The target was a non-heme iron oxygenase ferredoxin subunit, with the sequence MAIAEHTIQFLCPTSEVTPDCPKRVELADHPPLAIFNLNGEFHVTDDTCTHGEASLCDGEIVGDVVECPFHQGAFDIRTGEAVGAPCVVNLKTYPVVIENGIVGIRLGQ

The starting design was a minibinder of 85 residues: MKKLKLKKKLAKLRKEQIKHLTPAQRARKLKKFGRVLKQALKEIKIAKANAKEMSPEAYKMIIKENRRAIRLLRRRFHRINIANV

In silico complex, binder last:
């Protein structure tokens, strides 16, 4: 029986993501991802702001929140909750796995 | 309750964050701002060069969104420069 339910997609070394430098990662068949380092805790979300076509890795990080660089929307990095006005569409987050100093996420159905 | 507290919390955290920027952190923020500014200016330049070949609605949207981004960047830039007096 093939086990194809949850595959770990490795993204980059933890050393490449510092608290003030989130990292954008592009995958072949998935929208770009953003990796955030919140005081040593790694979080992964979609990189594209739900309000527009802006990269959240270019946004300002204030506490646990990232502010869109092109629109004044904001999202809680840990939960994806849209917390700036307007609070309409949440940002998708991904369960993070750290193995051997590499950031990964669970992708699957 | 949570929405009002969040706005005040973010303003407070932003002030504290700016006060304690190291020179390296400040340089990285300015580099990021520069990247976004260059992209916004590039989009405006491209739209102006192709104005005859696009709908008036598309042209106005591109100009509006990128000028909004530049305005936001100027405010962020100002905050950093004032705080580092």
């Amino acid at each position: 029986m093939a086990i194809a339910e949850h595959t770990i997609q490795f993204l980059c070394p933890t050393s490449e993501v510092t608290p003030d430098c989130p990292k954008r990662v592009e995958l072949a068949d998935h929208p770009p991802l953003a990796i955030f380092n919140l005081n040593g805790e790694f979080h992964v979300t979609d990189d594209t702001c739900t309000h527009g076509e802006a990269s959240l890795c270019d946004g300002e990080i204030v506490g646990d929140v990232v502010e869109c660089p092109f629109h004044q929307g904001a999202f809680d990095i840990r939960t994806g909750e849209a917390v700036g006005a307007p609070c309409v569409v949440n940002l998708k987050t991904y369960p993070v796995v750290i193995e051997n100093g590499i950031v990964g996420i669970r992708l699957g159905q | 309750m949570k929405k009002l507290k969040l706005k005040k919390k973010l303003a407070k955290l932003r002030k504290e964050q700016i006060k304690h920027l190291t020179p390296a952190q400040r340089a990285r923020k300015l580099k990021k701002f520069g990247r976004v500014l260059k992209q916004a200016l590039k989009e405006i330049k491209i739209a102006k060069a192709n104005a005859k070949e696009m709908s008036p609605e598309a042209y106005k949207m591109i100009i509006k969104e990128n000028r909004r981004a530049i305005r936001l960047l100027r405010r962020r830039f100002h905050r950093i420069n004032i705080a580092n007096v």

The site spanned the target's D20 and C21, the stretch from C57 to Q72, and a loop around V83. The binder met it with three helices. On helix 1, the binder's L6 lay against target V83, L10 against V62 and V65, and R14 paired with E67. Helix 2 offered R28, K29 and R35 to the target's D20, E60 and D58, respectively. Helix 3 touched the target's F70, H71 and Q72, and its R76 paired with E67.

All the structures and effects on binding described here came from prediction, and none was measured in a laboratory. Each candidate was made from the incumbent, the best design so far, and compared with it. Mutations always refer to the binder.

The first candidate combined R14I, V36M and E65S, and ranked far lower than the start. No reliable pose emerged. Isoleucine could not reproduce R14's salt bridge to target E67, serine was shorter than the glutamate that had hydrogen-bonded to H71, and methionine added length where V36 had fitted against D58, P69 and F70. Any of these could have been responsible.

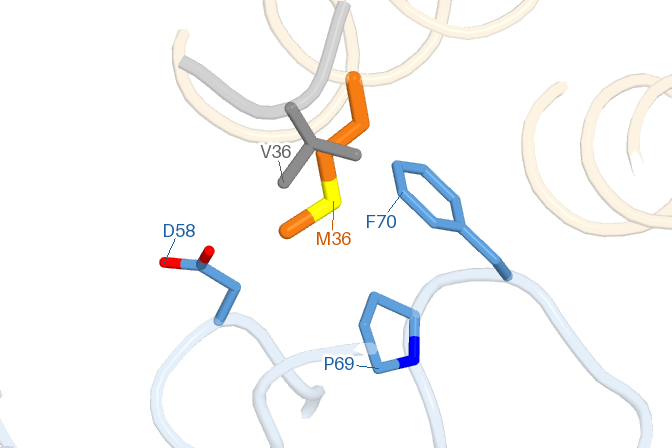
V36M beside target D58, P69 and F70, with the old side chain in gray, the new one in orange and target residues in blue. Throughout, dashed lines are the polar contacts of just the one model drawn; the discussion ignores those that don't recur across predictions.

Q25E with K32R, both on helix 2, was predicted to be tolerated, with no real gain. Arginine kept the lysine's contact with target D58 and hydrogen-bonded to the backbone of D20 instead of G59. E25 brought a negative charge close to D20, so a benefit and a cost may have cancelled. The starting design remained the incumbent.

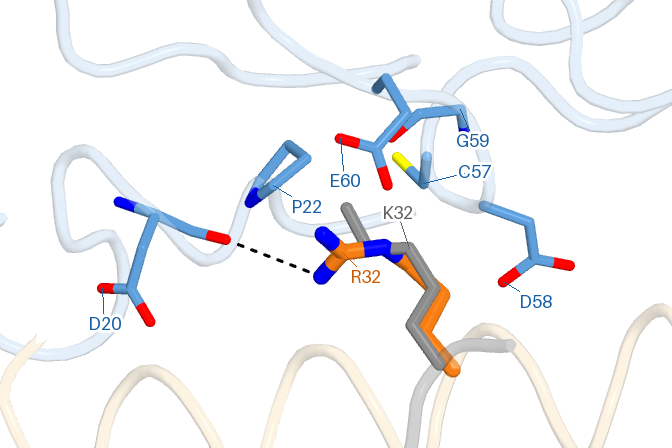
K32R with target D20, P22 and C57 to E60.

K32E alone was computed to be strongly unfavorable, and the binder had no dependable placement. The lysine had rested on target D58 and donated a hydrogen bond to the G59 backbone. Glutamate could not donate that bond and would probably be repelled by D20, D58 and E60. As arginine had been accepted, the position appeared to want positive charge.

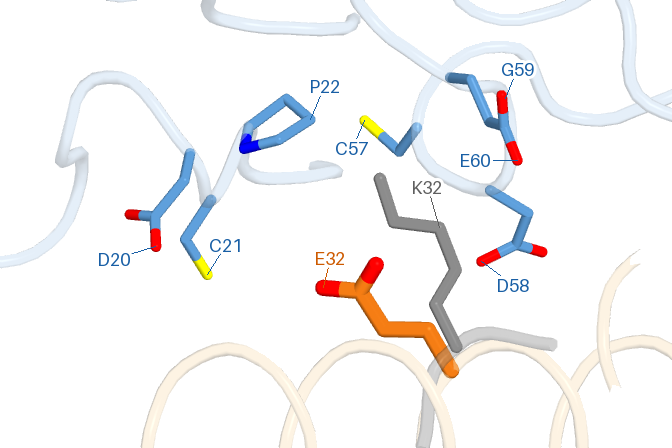
K32E with target D20 to P22 and C57 to E60.

K29P together with R75L was expected to reduce affinity sharply. The complex could not be modelled with confidence. K29 had formed a salt bridge with target E60, whereas R75 had only grazed Q72. Proline lacks a backbone NH and may have disrupted helix 2, although the two mutations were not separated.

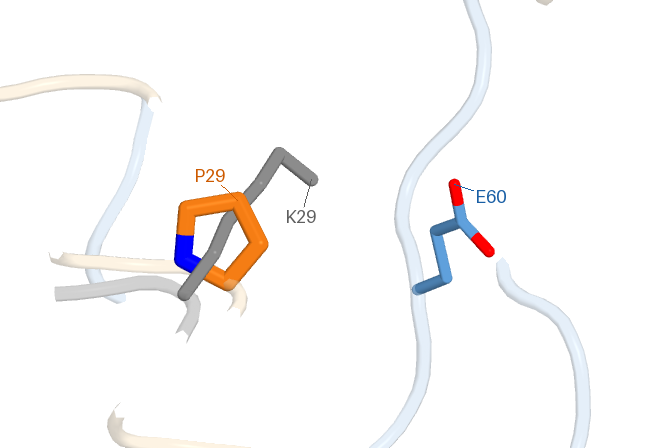
K29P with target E60.

A candidate carrying L10I, R14H and R75E ranked lower, with an uncertain pose. Histidine, short and mostly neutral, was an unlikely substitute in R14's salt bridge with target E67. The other mutations altered the shape of the side chain on V62 and V65 and reversed a charge near Q72.

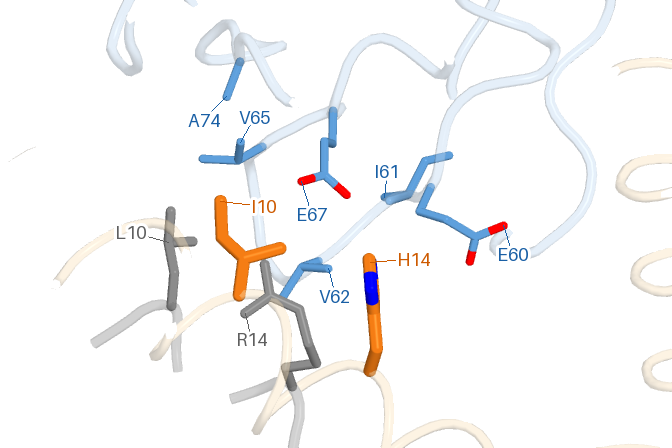
L10I and R14H with target E60, I61, V62, V65, E67 and A74.

The combination of R14K, F33P and A69E was predicted to be severely damaging and gave no trustworthy complex. Lysine preserved the charge facing target E67, but proline replaced a helix 2 residue that had leaned on E60, and glutamate put bulk and charge where a small alanine had met F70. The result therefore said little about lysine itself.

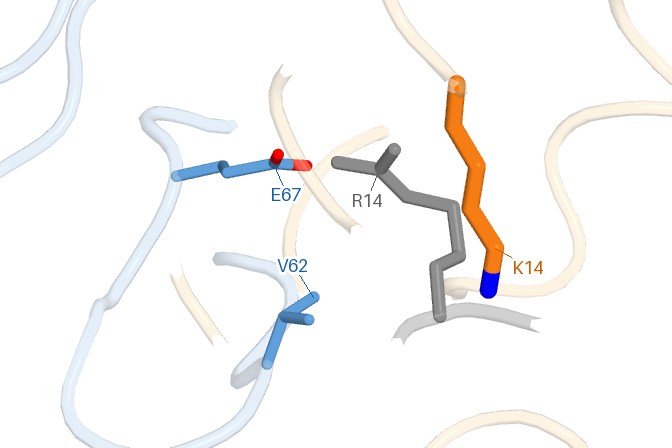
R14K, laid onto the earlier design's pose, with target V62 and E67.

Q17F paired with E65L ranked far below the incumbent, and its docking was unresolved. Q17 had hydrogen-bonded to the backbone of target I61, and E65 to H71. Neither hydrophobic replacement could make such a bond, which may explain the decline.

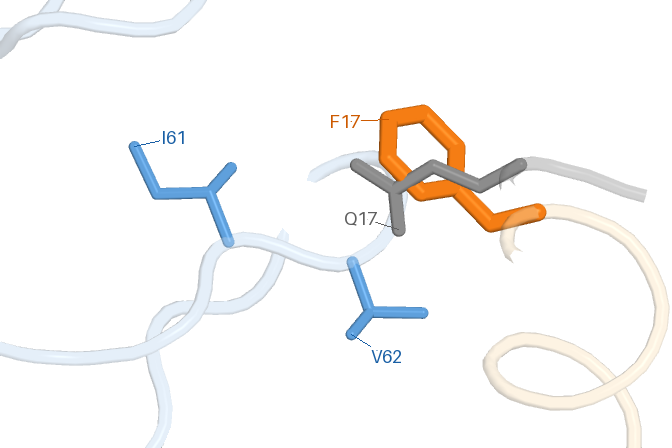
Q17F with target I61 and V62.

E65K and L72P, both on helix 3, left predicted affinity about unchanged. K65 lay against target F70 instead of bonding to H71, and P72 gave up the leucine's contact with Q72. Elsewhere, binder R14 took over the salt bridge to E60 from K29, and Q17 reached the G63 backbone. These shifts may have compensated, but evidently neither original helix 3 contact was indispensable. The start was still the incumbent.

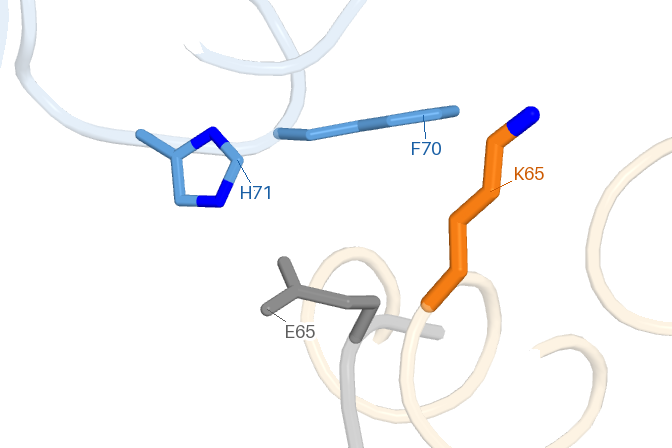
E65K with target F70 and H71.

L10R with L13V, on helix 1, was expected to enhance affinity. The arginine kept the leucine's packing on target V65 and added a salt bridge to E67, while V13 settled against V62, which L13 had barely reached. Binder R14 also met V62, and Q17 bonded to the G63 backbone. Arginine plausibly suited this spot because its hydrocarbon stem could cover a valine while its tip reached an acid. Both mutations were carried forward.

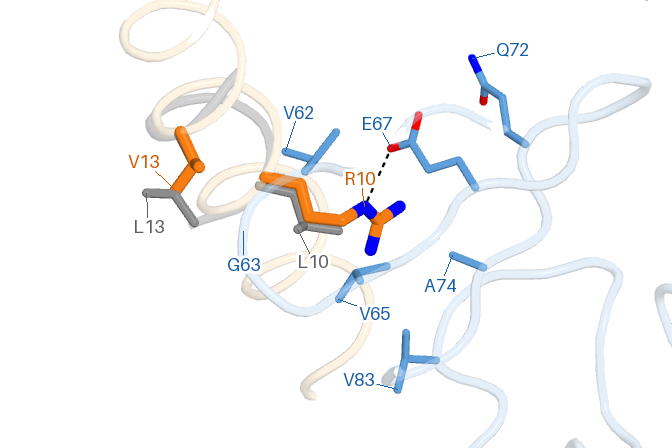
L10R and L13V with target V62, G63, V65, E67, Q72, A74 and V83.

The set K2S, K29L and L72I was computed to be favorable and became the incumbent. Position 2 had no lasting target contact before or after, and I72 touched H71 and Q72 as the leucine had. L29 gave up the salt bridge to E60, but binder R14 picked up that acid, and K32 gained a hydrogen bond to the C57 backbone. No mutation could be credited alone, though lysine at 29 was clearly dispensable.

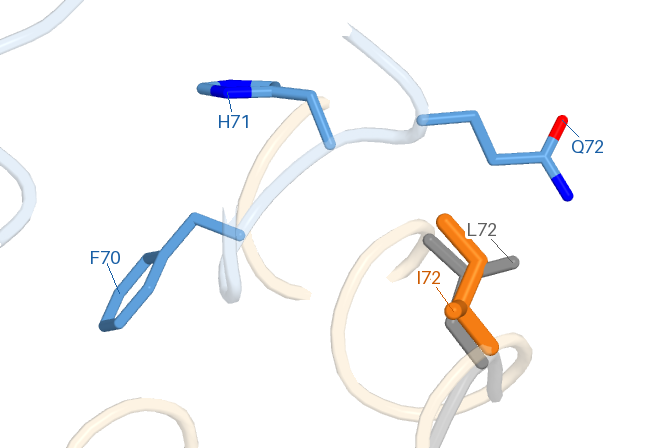
L72I with target F70, H71 and Q72.

R10L, K64Y and I72L together ranked lower than this new incumbent. L10 lay on target V62 and V65 without the salt bridge to E67, and L72 touched Q72 but no longer H71. Position 64 stayed clear of the target. Either lost contact could have contributed.

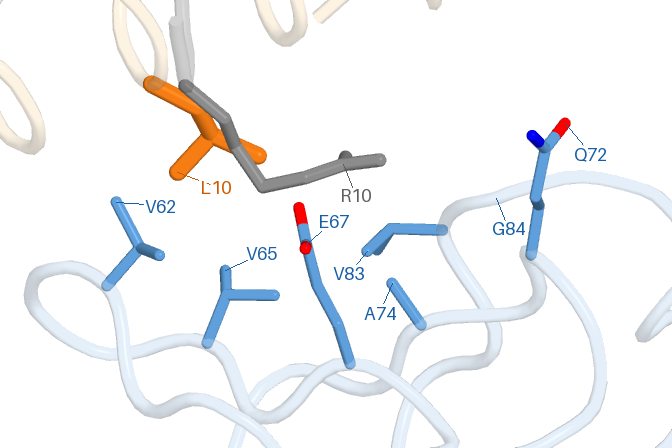
R10L with target V62, V65, E67, Q72, A74, V83 and G84.

L6R with R10L was predicted to be damaging. R6 still packed on target V83 and found a salt bridge with D76, while position 10 lost its own with E67. Moving the positive charge along helix 1 was apparently not an even exchange.

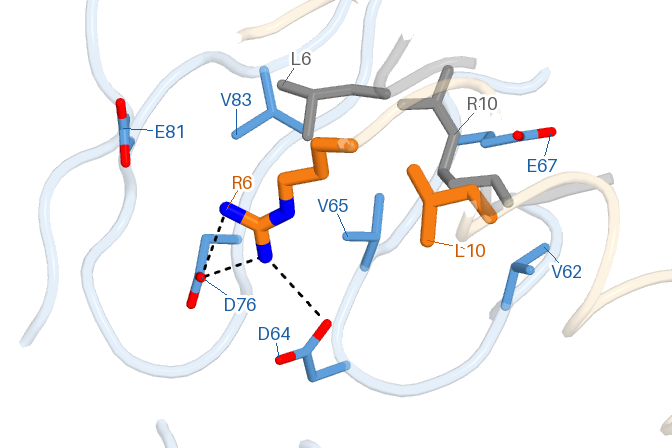
R10L and L6R with target V62, D64, V65, E67, D76, E81 and V83.

For R10L, Q25L and R79D, the computed effect was highly unfavorable, and no convincing pose was found. Besides removing R10's partnership with target E67, the candidate put leucine where Q25 had met D20 and aspartate where R79 had skimmed E60. Stripping positive charge from a face that met so many acids was a plausible cause.

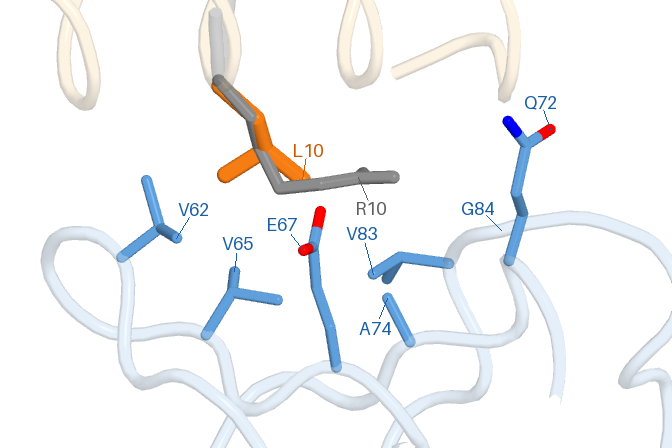
R10L with target V62, V65, E67, Q72, A74, V83 and G84.

K3N, R10L and R68E ranked level with the incumbent and were not kept. N3 traded the lysine's packing on target V83 and G84, and its bond to the C87 backbone, for a bond to the A85 backbone. L10 packed on V62, V65 and E67, and E68 stayed peripheral. Arginine at 10 was thus replaceable in at least one setting.

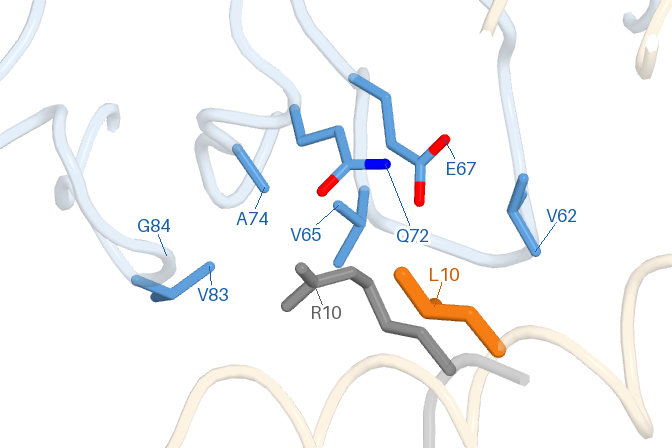
R10L with target V62, V65, E67, Q72, A74, V83 and G84.

The single mutation F77I, on helix 3, was expected to enhance affinity greatly and was carried forward. Neither side chain made steady contact with the target. Binder L29 now rested on target D20 and F33 on G59, but these small additions did not explain so large a gain. Isoleucine may have improved how the binder's own helices fitted together.

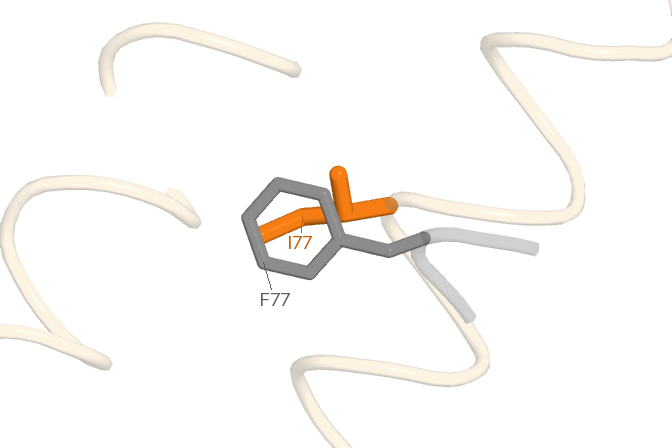
F77I, with no target residue close enough to be drawn.

K3Q, K32V and I72Q were jointly predicted to be very damaging. Q3 bonded to the target's A85 backbone in place of the lysine's contacts with V83, G84 and C87, and binder Q72 left H71 to bond with the target's Q72. V32 retained D58 but lost C21 and the backbone bonds to C57 and G59, and binder R28 lost its salt bridge to D20. Since a similar change at position 3 had been tolerated and K32E had not, position 32 was the leading suspect.

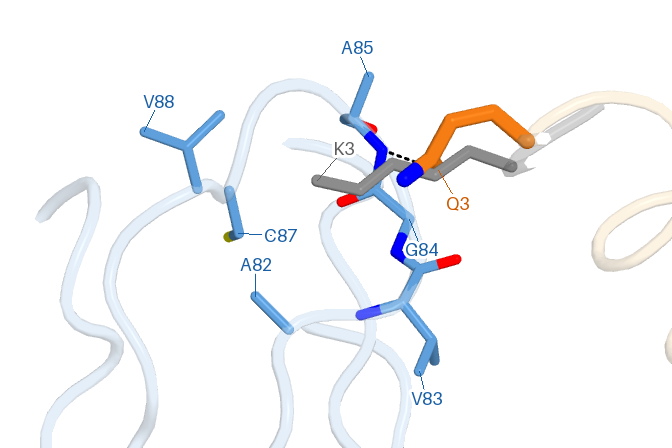
K3Q with target A82 to A85, C87 and V88.

L6N with R79K ranked lower. Asparagine let go of target V83, and K79 lost the arginine's faint contact with E60. Binder K5 moved onto V83, but K3 lost its hold on V83, G84 and C87. A short polar side chain at 6 probably anchored this end of helix 1 less well.

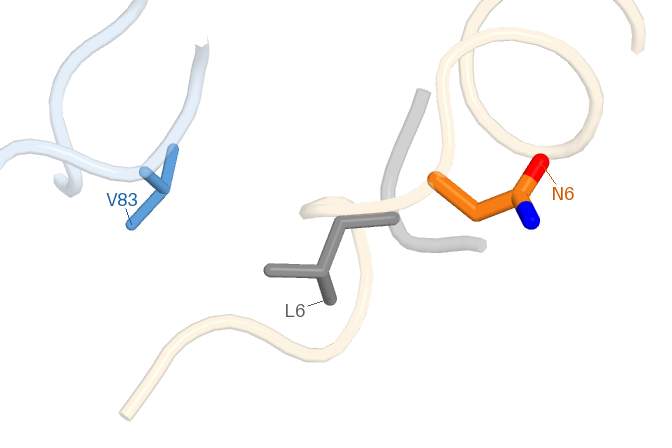
L6N with target V83.

I72V was predicted to be tolerated and did not displace the incumbent. The smaller valine lost the packing on target H71 and only brushed P69 and F70, suggesting that this contact contributed little.

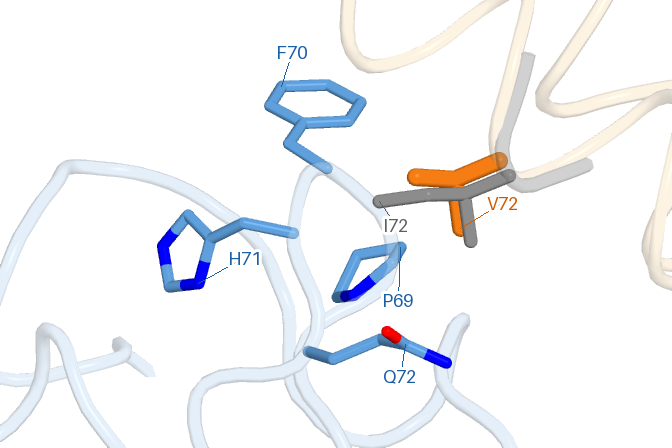
I72V with target P69, F70, H71 and Q72.

The best design overall was the F77I candidate, which also carried K2S, L10R, L13V, K29L and L72I. It ranked far higher than the start, and its interface was predicted with confidence. Its sequence was MSKLKLKKKRAKVRKEQIKHLTPAQRARLLKKFGRVLKQALKEIKIAKANAKEMSPEAYKMIIKENRRAIRILRRRIHRINIANV

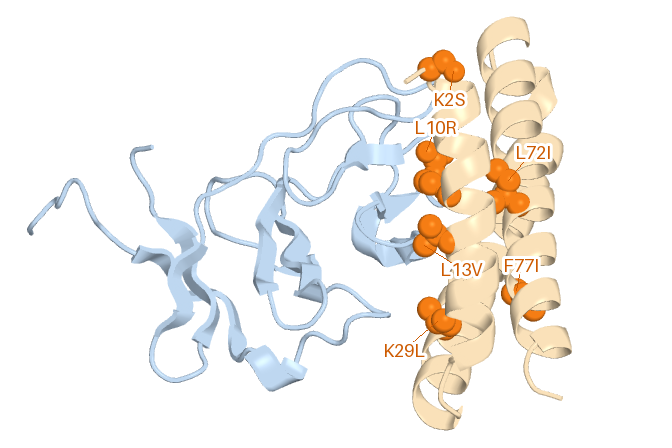
The whole final complex, with the target in pale blue, the binder in pale orange and side chains that differ from the start as orange spheres.

Taken together, the predictions favored long, positively charged side chains facing the target's acids: binder R14 and R76 at E60 and E67, R10 at E67, R28 at D20, and R35 at D58. The clearest case was position 32, where lysine or arginine could bond to the target's backbone. R10 usually fared better than leucine, and no candidate replacing R14 held up, although all these comparisons involved other mutations.

Around the charges, the favored design placed hydrophobic L6 on target V83, V13 on V62, F33 on G59 and E60, and a small A69 on F70, with Q17 bonding to the backbone of I61 and G63. Positions 65 and 72 were more permissive, and isoleucine was strongly preferred to phenylalanine at 77 despite making no steady target contact. The predictions argued against acidic or short side chains at 32 and, less conclusively, against a short polar residue at 6, a hydrophobic one at 17, an acid at 79 and proline within helix 2.